The binder covers a surface of phosphoglycolate phosphatase from Desulfobacterales that is made of short helical stretches and neighboring loops.

Target sequence: MKQKITPEAIRVVAFDCDGVMFDTEETNRIYYNTILDRFGMPSLSDEQFRYVHMATVGQALDYLFEGRVDMGEVRAATAAFDYASLIPHMKMEPSLIRVLTTLAPRCKRAIATNRANTMEAVLAFHGLSDLFELVVTSMVVEHPKPAPDQLHKIMDHFDVAAHEILYIGDSTTDQLAAQAAGVPFVAFGNPELTADAHMDSLDEIPPLLGLGNAS

Starting binder, a 91-residue minibinder: MSEKQRKAEEKFIKQSELLFRRIEKAIEEIKELRKKVKETEEEGDKEKNKKAKKELNEKLDELYQLISDLINNIGNYEAKMAKIREEERKQ

The binder's first helix lies against the target's S138–E142 loop, while its second runs past target R75, A79 and N117. All structures and binding outcomes here are computed predictions, not measurements. Each variant carries substitutions in the binder and is compared with the reference, the best design so far.

## Variant 1

Would R22E/Q65M hurt the binder's grip on the target? Yes, predicted binding is far weaker, and no reliable complex emerges. Binder R22, on helix 1, hydrogen-bonds to the backbone of target S138, V141 and E142, while Q65, on helix 2, only grazes target Y83. Glutamate cannot donate those bonds and may repel E142, though Q65M could also contribute.

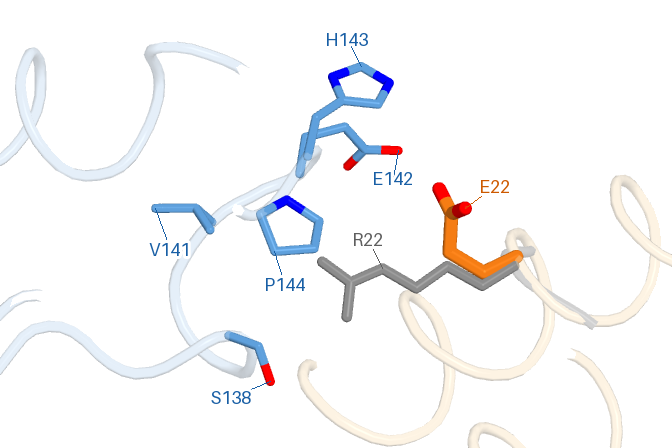
R22E overlaid on the earlier pose near target S138 and V141–P144, with the old side chain gray, the new one orange and target residues blue. Throughout, dashed lines are the polar contacts of just the one model drawn; the text counts only contacts that most of the models share.

## Variant 2

Does S68G/N73L improve, impair or maintain binding? It likely improves it. On helix 2, G68 gives up serine's hydrogen bond to the target A79 backbone, and L73 only brushes target N117 and M139, where asparagine rested against M139. Elsewhere, binder Q65 and D69 gain hydrogen bonds to target Y83 and N117, perhaps because the helix settles differently. Both substitutions enter the reference.

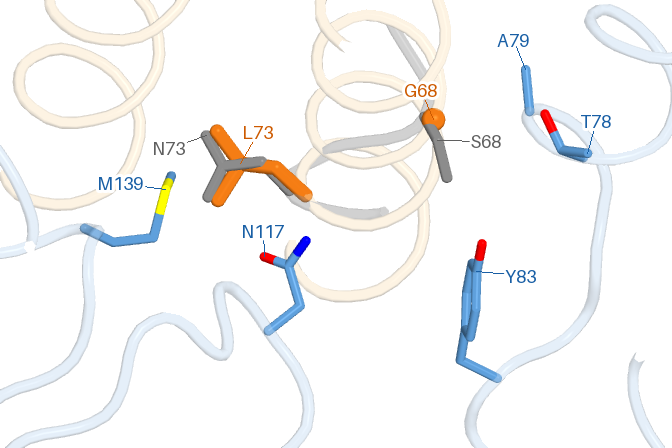
S68G/N73L with target A79, Y83, N117 and M139.

## Variant 3

Is binding diminished in R22N/Q65I? Yes, it is predicted to fall sharply, leaving no dependable model. Asparagine is probably too short to replace binder R22 at the target loop, and isoleucine cannot keep Q65's hydrogen bond to target Y83. Either loss could be responsible.

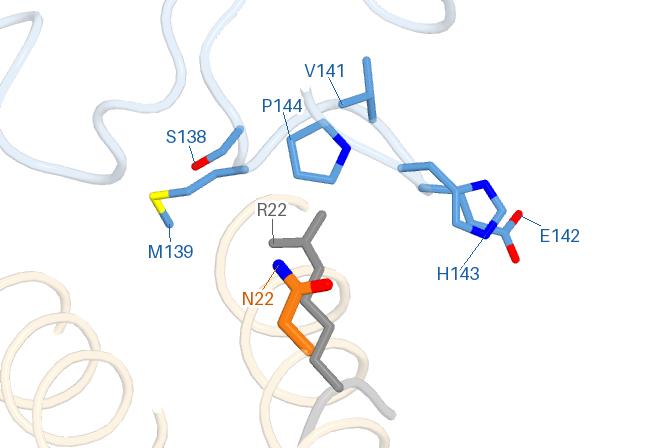
R22N with target S138, M139 and V141–P144.

## Variant 4

Does R21N/L60A tend to improve or spoil binding? It is expected to spoil it badly, and the binder's placement becomes uncertain. In the reference, R21 on helix 1 forms a salt bridge with target E142, and L60 on helix 2 leans on target R75. The shorter, neutral replacements plausibly weaken both attachments.

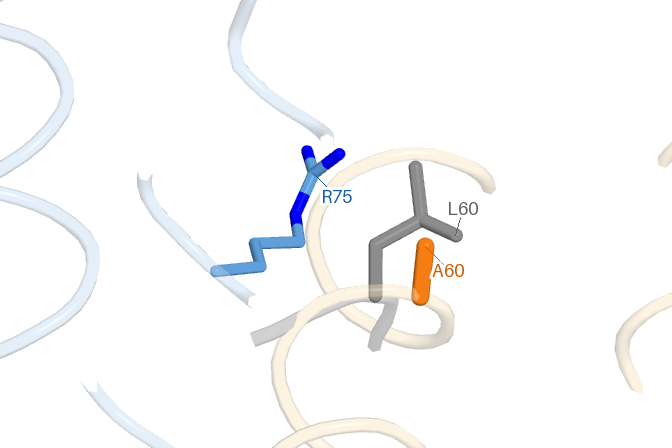
L60A with target R75.

## Variant 5

True or false: Q15I/L18K would cost the binder some binding. True, the predicted loss is large, with no convincing bound arrangement. Binder Q15 and L18, on helix 1, both lie against target M139, and L18 also touches E142. A charged lysine may suit the nonpolar methionine poorly, but its effect cannot be separated from that of Q15I.

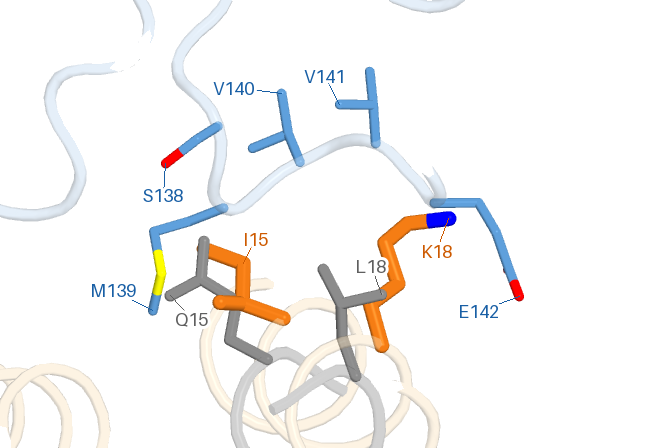
Q15I/L18K with target S138–E142.

## Variant 6

Would D61Q weaken the binder's hold? No, it is predicted to strengthen it. Binder D61, on helix 2, trades its salt bridge with target R75 for glutamine's contacts with target V57, G58 and L61 and a hydrogen bond to T78. Binder E58 also gains hydrogen bonds to target T56 and the Q59 backbone. The longer, neutral side chain seems to fit this partly nonpolar patch better, and it joins the reference.

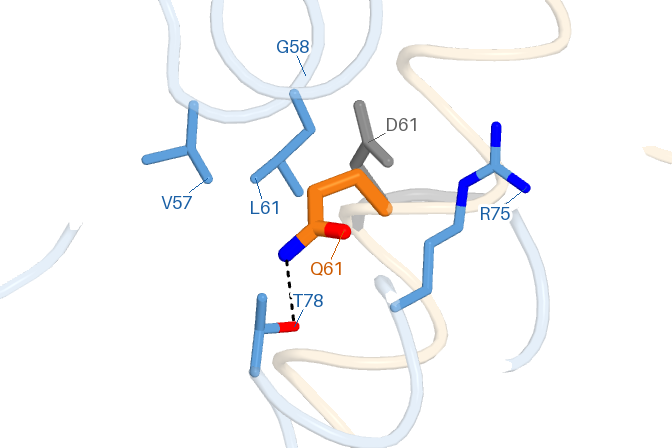
D61Q with target V57, G58, L61, R75 and T78.

## Variant 7

Is R22Q/Q61D/N72Q likely to improve, impair or maintain binding? It likely impairs it severely. Binder Q22 keeps backbone hydrogen bonds to target S138 and V141 but loses the one to E142. Binder D61 recovers target R75 yet sits near the like charge of target D62, while Q72 still touches target N117. Binder Q15 and L19 leave target M139, and binder N57 loses its bond to R75, although L18 gains contacts. Undoing D61Q probably explains part of the decline.

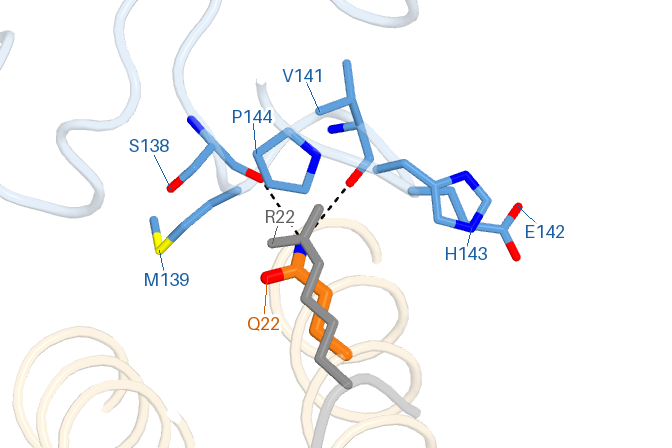
R22Q with target S138, M139 and V141–P144.

## Variant 8

Does binding diminish with G68Y? Yes, greatly in the prediction, which yields no trustworthy complex. Binder G68 just skims target A79, and a tyrosine ring probably has no room there.

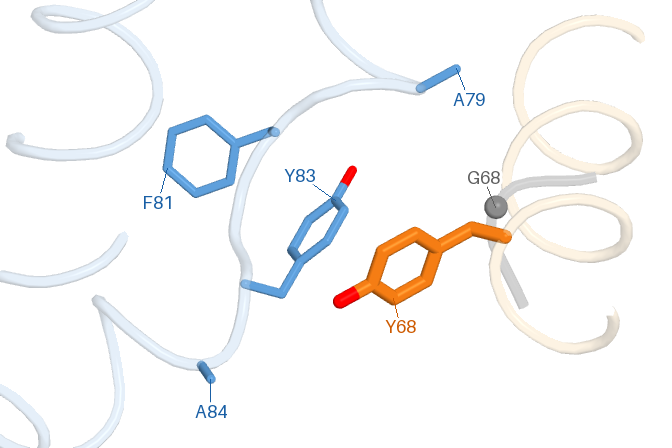
G68Y with target A79, F81, Y83 and A84.

## Variant 9

Would L18K/L60R tend to help or spoil binding? It is computed to spoil it heavily, and the binding position is unresolved. The binder's leucines at target M139 and R75 both give way to positive side chains. Lost nonpolar contact and repulsion between binder R60 and target R75 are both plausible causes.

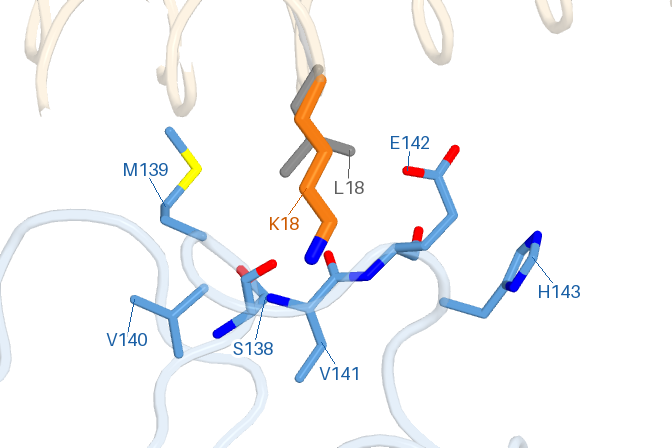
L18K overlaid on the earlier pose near target S138–H143.

## Variant 10

True or false: Q15N/R21Y/L60A would sacrifice binding. True, predicted binding drops steeply, without a credible docking arrangement. The binder's side chains at target M139 and R75 shorten, and tyrosine lacks the charge to pair with target E142. As in variant 4, R21 and L60 change together, so their roles remain entangled.

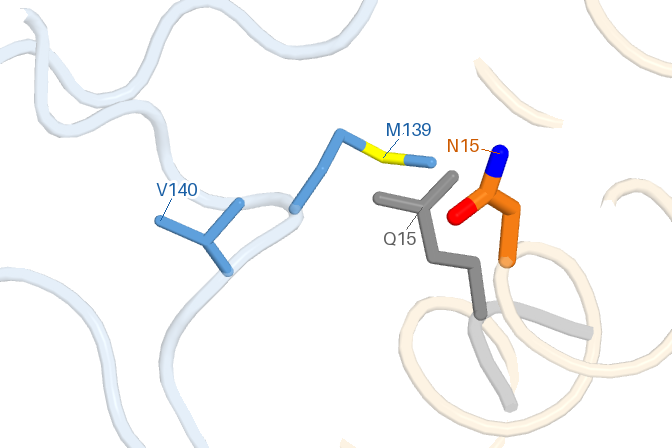
Q15N with target M139 and V140.

## Variant 11

Would G68F hurt the binder's grip? Yes, the modeled grip is far weaker, and no clear placement is found. Phenylalanine beside target A79 fares like tyrosine, suggesting that the ring's bulk matters more than the hydroxyl.

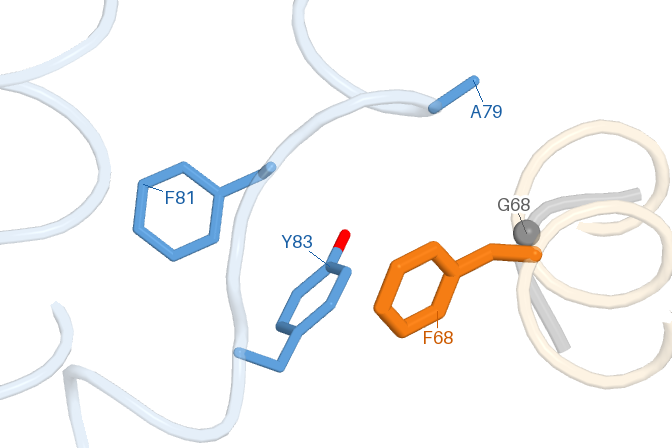
G68F with target A79, F81 and Y83.

## Variant 12

Should L19E/R22A/G68P improve, impair or maintain binding? It likely impairs it greatly, and the complex cannot be modeled reliably. Glutamate puts a charge where binder L19 meets target M139, alanine removes binder R22's hydrogen bonds to the loop, and proline may distort helix 2. Any of these could suffice.

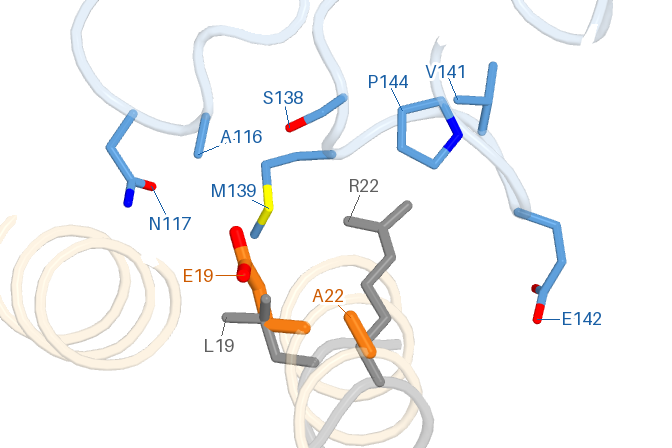
L19E/R22A overlaid on the earlier pose near target N117, S138, M139, V141 and E142.

## Variant 13

Is binding reduced by N72E? No, it is predicted to stay about the same. Binder E72, on helix 2, rests against target N117 as asparagine does, so the site appears to tolerate extra length and charge. The reference is unchanged.

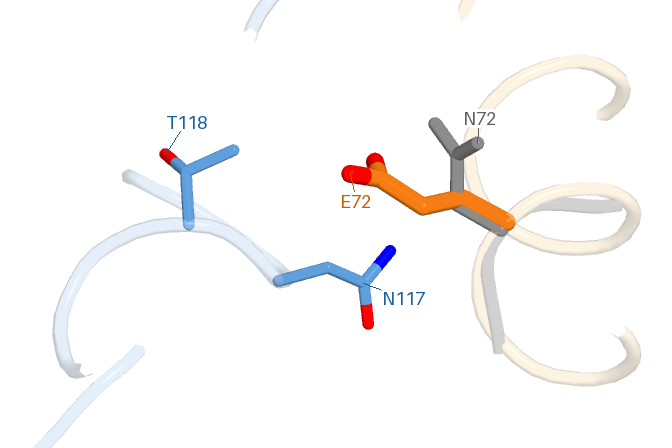
N72E with target N117 and T118.

## Variant 14

Does A8L/N72E/N76L tend to improve or spoil binding? It is expected to improve it. Binder E72 now hydrogen-bonds to target N117, and binder K80 gains a salt bridge with target E120. L8, on helix 1, makes no lasting target contact, and L76, on helix 2, only grazes N117, like the residues they replace. Since N72E alone changes little, one or both leucines probably contribute, perhaps by stabilizing the helices. All three enter the reference.

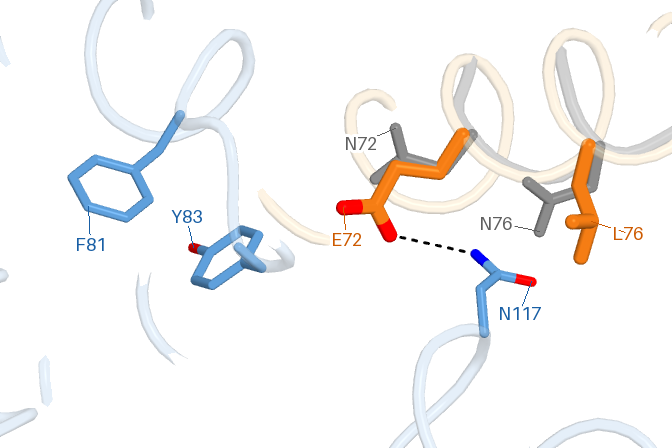
N72E/N76L with target F81, Y83 and N117.

## Variant 15

True or false: I23M/Q65H/E72D would cost binding. False, predicted binding is roughly retained. Binder H65 and D72 lose the hydrogen bonds to target Y83 and N117 while staying near those residues, and position 23, on helix 1, remains without steady target contact. Those bonds appear dispensable in this combination. The reference stands.

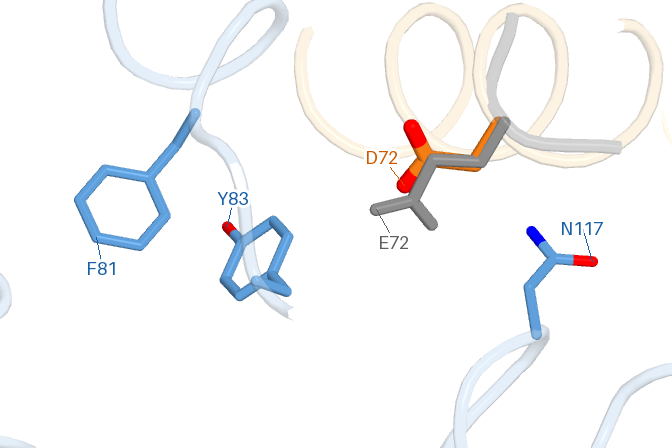
E72D with target F81, Y83 and N117.

## The best design

Variant 14 is the best overall, with a confidently modeled interface and far better predicted binding than the start. It carries A8L/D61Q/S68G/N72E/N73L/N76L.

Final sequence: MSEKQRKLEEKFIKQSELLFRRIEKAIEEIKELRKKVKETEEEGDKEKNKKAKKELNEKLQELYQLIGDLIELIGLYEAKMAKIREEERKQ

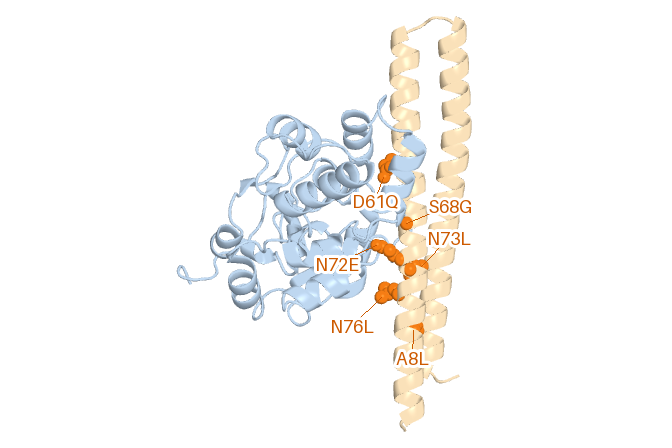
The final complex, with the target pale blue, the binder pale orange and side chains that differ from the start as orange spheres.

## What the target wants

On the binder's first helix, the predictions favor R22 donating hydrogen bonds to the target loop backbone, R21 pairing with target E142, and uncharged Q15, L18 and L19 around target M139. Every variant that alters these fares much worse, although none changes just one position.

On the second helix, the clearest preferences are glutamine over aspartate at 61, reaching target V57 and T78, and a small residue at 68, facing target A79. The models also favor keeping L60 against target R75. Polar side chains of several kinds are tolerated at binder 65 and 72, while the leucines at 8, 73 and 76 are supported only in combination.

Above all, the predictions argue against aromatic rings at binder position 68, and more tentatively against replacing either helix 1 arginine at the loop or putting charges in place of binder L18, L19 and L60.